# A helical minibinder interface with an ArsR-family regulator

The target was an ArsR-family DNA-binding transcriptional regulator from the Terrabacteria group, with the sequence: MEKKALDKDTLERITQTFKALGDPTRVRILTYLFDEEHSVGDISETLGLKQSTVSHQLKTLKQLRLVKSRRDGTTIHYSHDDAHVMRMLEQMISHVEHD

The starting design was a minibinder of 93 residues: SRPLSRDERRRLERYLRKAENDEPLFSGSEAEGRDFLEVARALSESPEPREYGRALEEAFKLARRAREQGSPEAERFFGAGIRILLRDLAALQ

Co-folded model of the target and the binder:
């Protein structure tokens, strides 16, 4: 089955996503969230970032629909969103690991 | 908006072929990097498919900025984005 071509709306979202990912900290956070959901504390500890920085960046990524949140009691967990854009980003990460 | 010139199309098709064959997109020369950016900009101003040109232009600028900032991981990330976009564009030919 042939790969479906990216439509104009998806390409525009990819362009805006690239602009938002000009911040290396956002790339690190987004990459970390590809495999499973994490709390702000998990992200902060693993990436060596202040919790306030992580929280602010996650709010921005959520506004861009690159991540989504889920409440689990008093803890909020974040994970990737939007399968089309995230699928392209996942392929980009896979290429980095092999190159 | 203007159609690609014959020369610009030939150069675009070269990059499309490289992406399809998993060949290096840039020979490591800054001249070839400037050539790619010129083609991406021309594509961004063409009647179709300008959205690919816009995405390619942005990804290339970010890869170059990442290189300048000493972030090889980010440089490879955006470079992979360029390759994926070119392969998708090639499938439309």
């Amino acid at each position: 089955m042939e790969k479906k071509a990216l439509d104009k709306d998806t390409l525009e979202r990819i362009t805006q996503t690239f602009k938002a990912l000009g911040d290396p900290t956002r790339v690190r956070i987004l990459t970390y969230l590809f495999d499973e959901e994490h709390s702000v504390g998990d992200i902060s500890e693993t990436l060596g970032l202040k919790q306030s920085t992580v929280s602010h960046q996650l709010k921005t990524l959520k506004q861009l629909r690159l991540v989504k949140s889920r409440r689990d009691g008093t803890t909020i967990h974040y994970s990737h969103d939007d399968a089309h854009v995230m699928r392209m980003l996942e392929q980009m990460i896979s290429h980095v690991e092999h190159d | 908006s203007r159609p690609l010139s014959r020369d610009e199309r030939r150069r675009l098709e070269r990059y499309l072929r490289k992406a399809e064959n998993d060949e290096p997109l840039f020979s490591g020369s800054e001249a070839e990097g400037r050539d790619f950016l010129e083609v991406a900009r021309a594509l961004s101003e063409s009647p179709e498919p300008r959205e690919y040109g816009r995405a390619l232009e942005e990804a290339f600028k970010l890869a170059r900025r990442a290189r300048e900032q000493g972030s090889p991981e980010a440089e490879r990330f955006f470079g992979a984005g360029i390759r994926i976009l070119l392969r998708d564009l090639a499938a439309l030919q």

The site drew mainly on two helical stretches of the target, one carrying L11, T15, F18 and L21, the other M88, M92, I93 and H95. Binder helix 3 lay along the first, while helix 4 bridged both. Nothing was tested at the bench, and all structures and effects on binding are computed predictions. Each trial altered the working design, meaning the best design found up to that point. All substitutions were in the binder.

## Helix 4 and the end of helix 3

In trial 1, L85→M was of interest because it was predicted to impair binding. In helix 4, L85 had rested against target F18 and M88, whereas the methionine variant could not be placed reliably. Both side chains are hydrophobic, so the branched shape of leucine probably mattered. Leucine was retained.

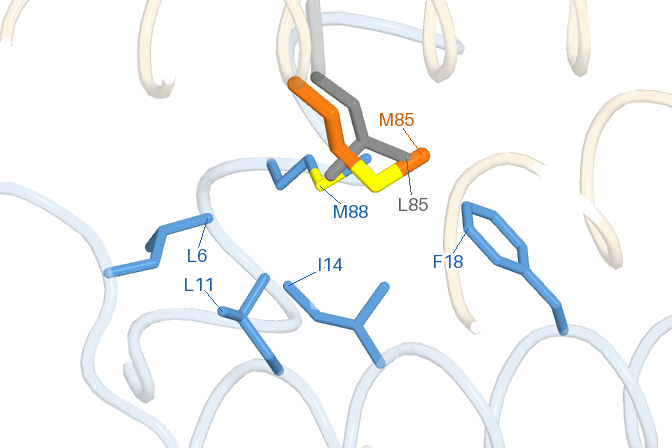
L85→M near target L11, F18 and M88, with the old side chain in gray, the new in orange and target residues in blue. Each close-up shows one of several predicted models, with close polar atoms joined by dashes; the description keeps to bonds found in a majority of the models.

With G81→Y in trial 2, predicted binding suffered greatly. G81, in helix 4, had only grazed target M88 and M92, and with tyrosine no dependable complex emerged. Glycine, which stayed, may allow a close approach that leaves no room for a ring.

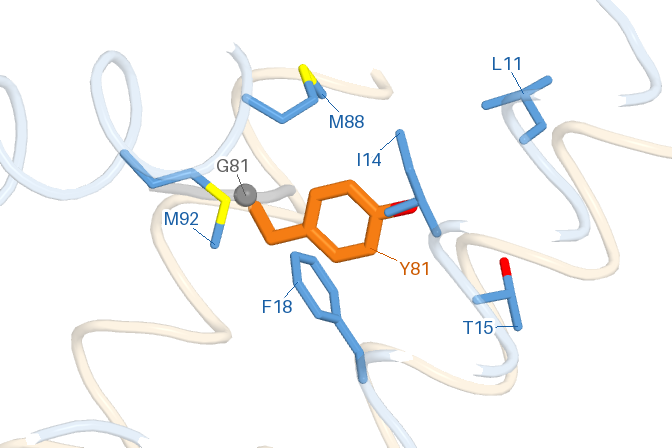
G81→Y among target I14, F18, M88 and M92.

According to the model, R76→K in trial 3 probably left recognition of the target intact. The helix 4 arginine had brushed target V96 and D99, and lysine brushed only V96. Exchanging one long, positive side chain for another seemed to matter little here, and R76 remained.

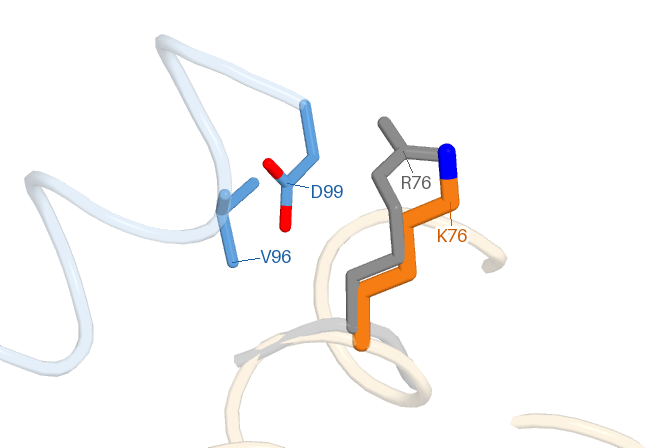
R76→K beside target V96 and D99.

Trial 4, F77→Q, merited attention because it weakened predicted binding. From helix 4, F77 had nestled among target L21, L89, M92 and I93, linking both stretches of the site. The variant had no trustworthy placement and was dropped. A polar amide presumably suited this hydrophobic patch poorly.

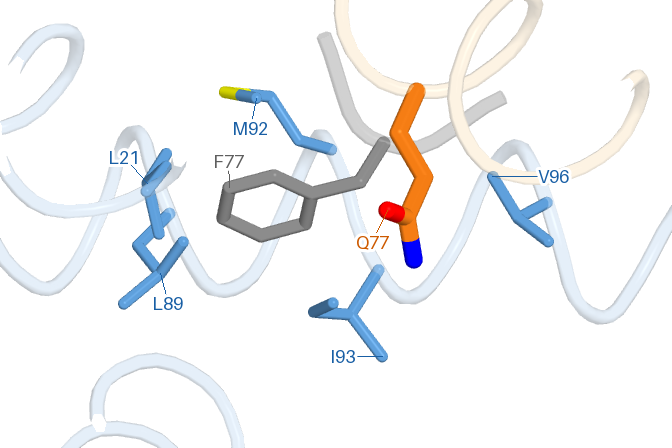
F77→Q with target L21, L89, M92 and I93.

As for F77→N in trial 5, modelled binding fell sharply. The complex was again uncertain, and F77 was kept. Asparagine is polar like glutamine but shorter, so it may have filled even less of the space vacated by the ring.

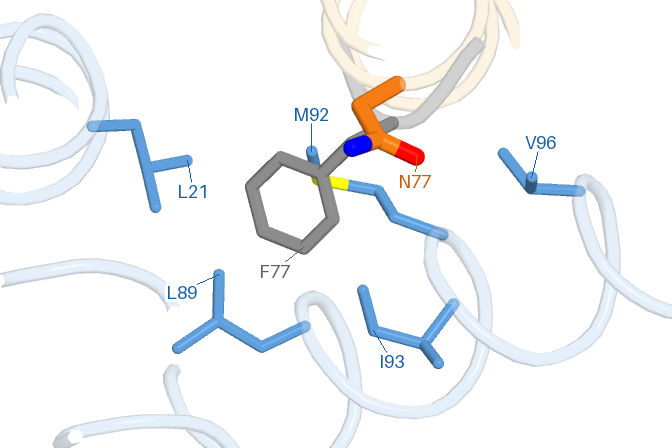
F77→N with target L21, L89, M92 and I93.

The model suggested that Q69→E, in trial 6, left recognition about the same. Q69 of helix 3 had lightly touched target P24, while glutamate made no lasting contact. That touch apparently contributed little, and the substitution was not adopted.

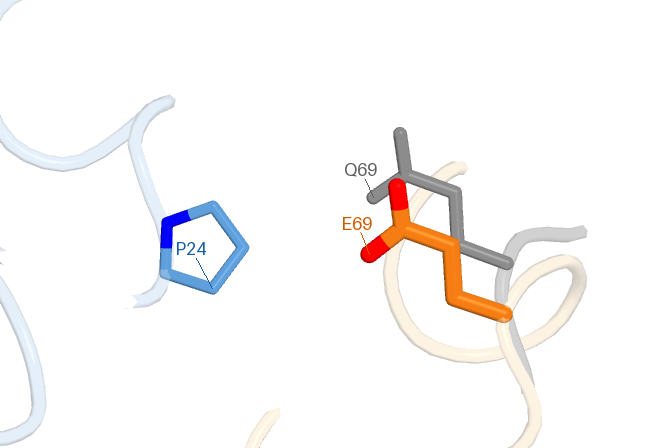
Q69→E near target P24.

In trial 7, A74→M was notable because it improved predicted binding. Alanine at this helix 4 position had made no persistent contact, but methionine reached target V27, plausibly burying more hydrophobic surface. Elsewhere, packing was lost between binder E58 and target F18, and between binder D88 and target L6. M74 entered the working design.

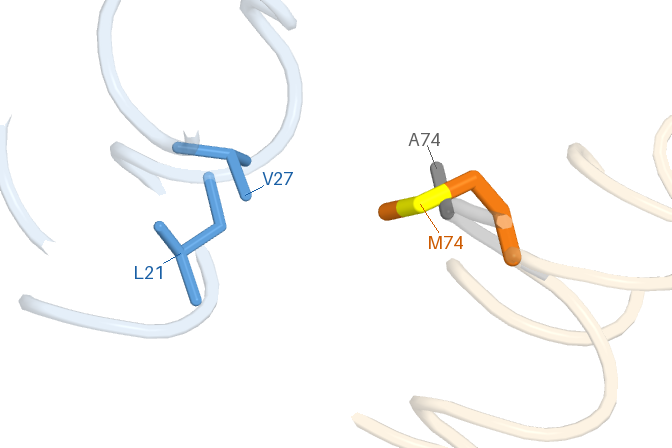
A74→M beside target L21 and V27.

## The paired helices and an outlying loop

With A55→W and L62→Y together in trial 8, predicted binding deteriorated greatly. In helix 3, A55 had skimmed target T15 and F18, and L62 had leaned on the same F18. The variant could not be positioned with confidence and was discarded. The larger rings may have crowded this face, although neither was tested alone.

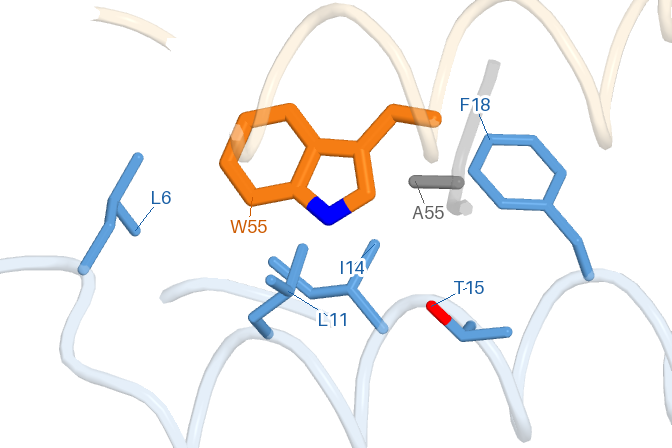
A55→W near target L11, I14, T15 and F18.

By the model's estimate, F78→L in trial 9 probably impaired recognition severely. F78 of helix 4 had spanned target F18 and L21, whereas leucine reached only F18. Hydrophobicity alone therefore seemed insufficient without the breadth of the ring, and F78 stayed.

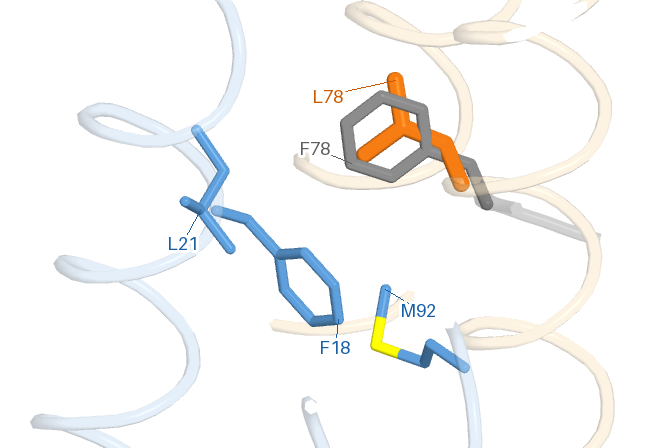
F78→L with target F18, L21 and M92.

Trial 10, D22→N, was informative because it scarcely moved predicted binding. Neither residue at this loop position held a contact with the target, which probably explains why removing the charge mattered so little. The working design kept D22.

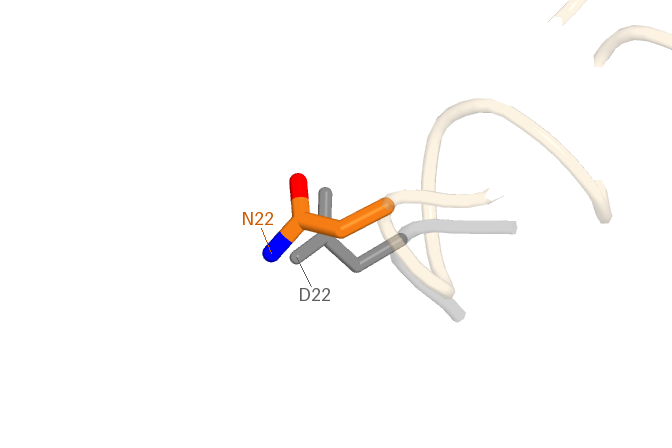
D22→N, with no target residue near enough to be drawn.

In the case of L85→Y, trial 11, computed binding suffered heavily. The fit of leucine against target F18 and M88 gave way to an unresolved complex, and tyrosine was rejected. Taken with the methionine result, this suggested a space selective for shape, ill suited to a bulky ring bearing a hydroxyl.

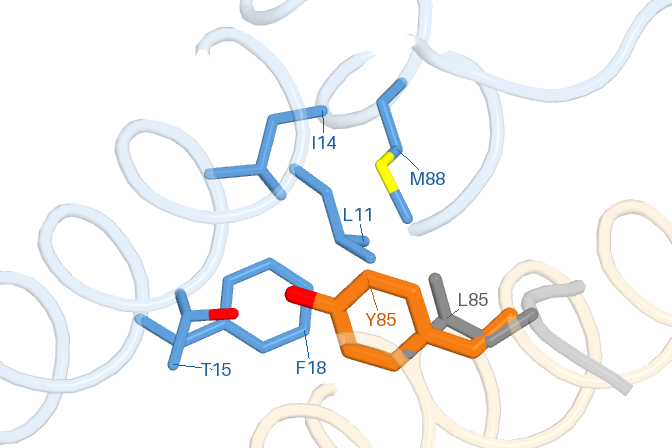
L85→Y among target L11, I14, F18 and M88.

According to the model, E51→R with A80→D in trial 12 probably did great harm to recognition. E51 of helix 3 had lain against target K8 and L11, close to the like-charged E12, and A80 of helix 4 against target M92 and H95. No reliable arrangement was found, and the pair was dropped. Arginine might have been repelled by target K8, or aspartate might have been costly to bury beside target M92, but the effects could not be separated.

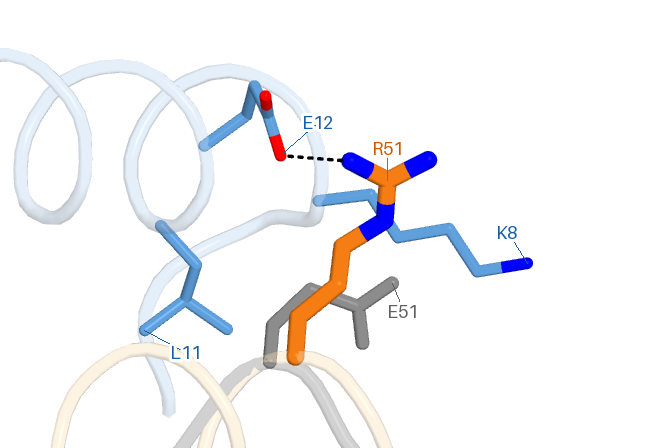
E51→R beside target K8, L11 and E12.

Trial 13, combining R54→M and I84→M, deserved notice because it greatly weakened predicted binding. In helix 3, R54 had grazed target E12 and T15, and methionine settled against T15. In helix 4, I84 had engaged target M88, Q91 and M92, whereas methionine met M92 and H95. Binder L85 also lost its contact with target M88. Uncovering that residue may have been the cost, though neither substitution could be blamed individually, and neither was kept.

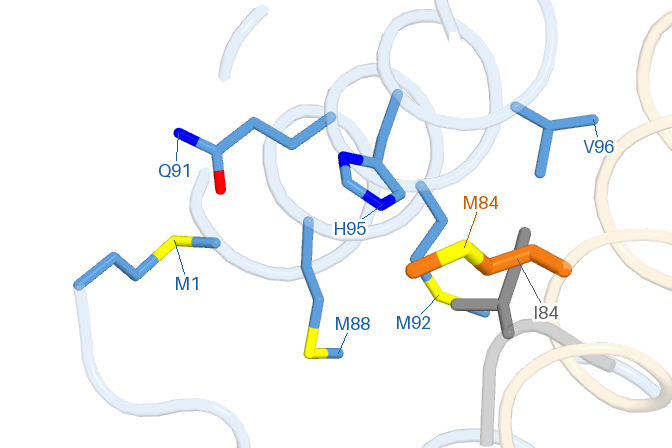
I84→M with target M88, Q91, M92 and H95.

For A55→F and R76→G in trial 14, predicted binding declined steeply. A55 had made light contact with target T15 and F18, and R76 with target V96 and D99. The variant lacked a credible placement and was set aside. Crowding at binder position 55 would agree with trial 8, but glycine could also have destabilized helix 4.

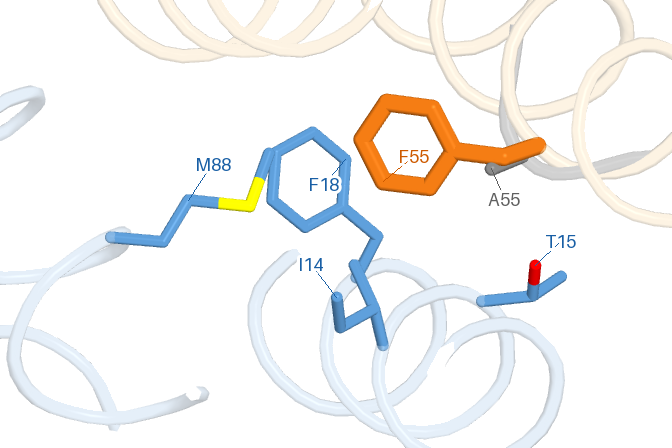
A55→F near target I14, T15, F18 and M88.

## The rim and centre of the interface

The model indicated that E73→Y, in trial 15, probably enhanced recognition. Glutamate in helix 4 had only brushed target V96, while tyrosine lay against it. An aromatic ring plausibly covered this nonpolar side chain better than a carboxylate could. Y73 joined M74 in the working design.

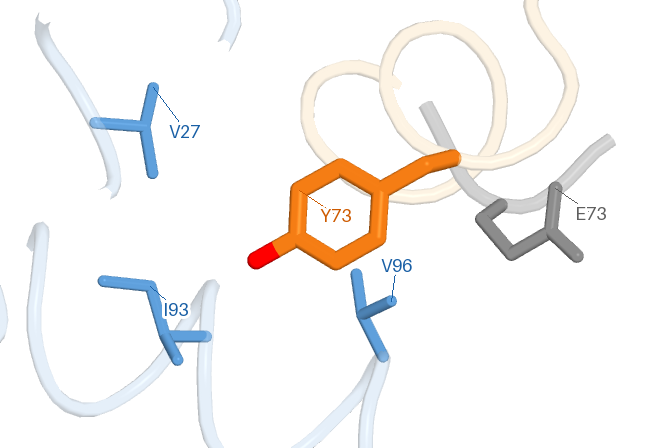
E73→Y beside target V27, I93 and V96.

Trial 16, pairing L62→Q with S71→D, was of interest because it strengthened predicted binding. L62 had pressed on target F18, whereas glutamine lightly touched target F18, K19 and G22. In the binder loop, S71 had lacked a stable contact, and aspartate just reached target P24. Binder E58 also regained its packing against target F18. These small shifts did not clearly explain the gain or assign it to either substitution. Both were carried forward.

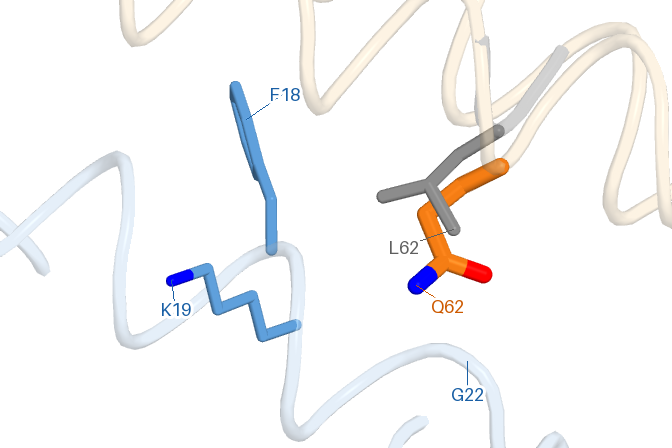
L62→Q near target F18, K19 and G22.

With L85→P in trial 17, modelled binding suffered severely. Proline held neither of leucine's contacts with target F18 and M88. Binder M74 also lost target P24, and binder I84 lost target Q91. Binder D88 gained packing against target A5 and L6 and a hydrogen bond to the L6 backbone, evidently without compensating. Proline lacks a backbone amide hydrogen and may have distorted helix 4, so the loss could reflect more than the missing side chain. L85 was retained.

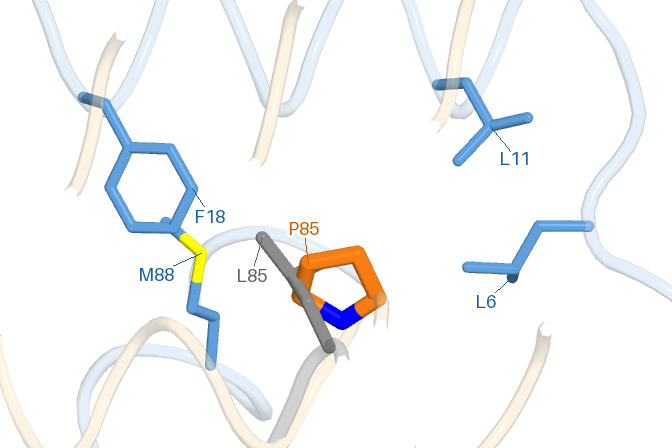
L85→P with target L6, L11, F18 and M88.

## The assembled interface

The best design overall came from trial 16 and carried L62→Q, S71→D, E73→Y and A74→M. It was predicted to bind far better than the starting design, and its interface was modelled with confidence.

Its sequence was: SRPLSRDERRRLERYLRKAENDEPLFSGSEAEGRDFLEVARALSESPEPREYGRALEEAFKQARRAREQGDPYMERFFGAGIRILLRDLAALQ

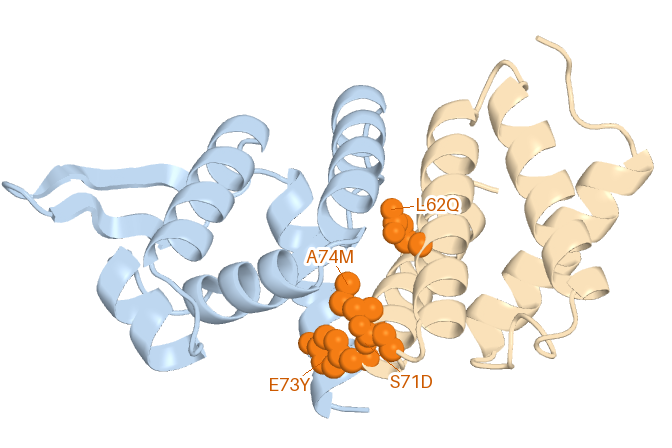
The final complex, with the target in pale blue, the binder in pale orange and side chains that differ from the start as orange spheres.

The predictions favored a closely fitted hydrophobic face on binder helix 4. This meant phenylalanine at 77 against target L21, V27, M92 and I93, phenylalanine at 78 across target F18, L21 and G22, and leucine at 85 against target F18 and M88. Glycine at 81 appeared to leave needed room. Paired substitutions gave weaker support for keeping binder A55 and A80 small and I84 branched, and for retaining binder E51 beside target K8 and L11.

At the rim, the predictions favored an aromatic side chain at binder position 73 against target V96, a long nonpolar one at 74 against target P24 and V27, and binder Q62 and D71 as a pair. They were indifferent to conservative changes at binder positions 22, 69 and 76. They argued against polar amides at 77, a smaller aliphatic residue at 78, a bulky ring at 81, and methionine, tyrosine or proline in place of L85.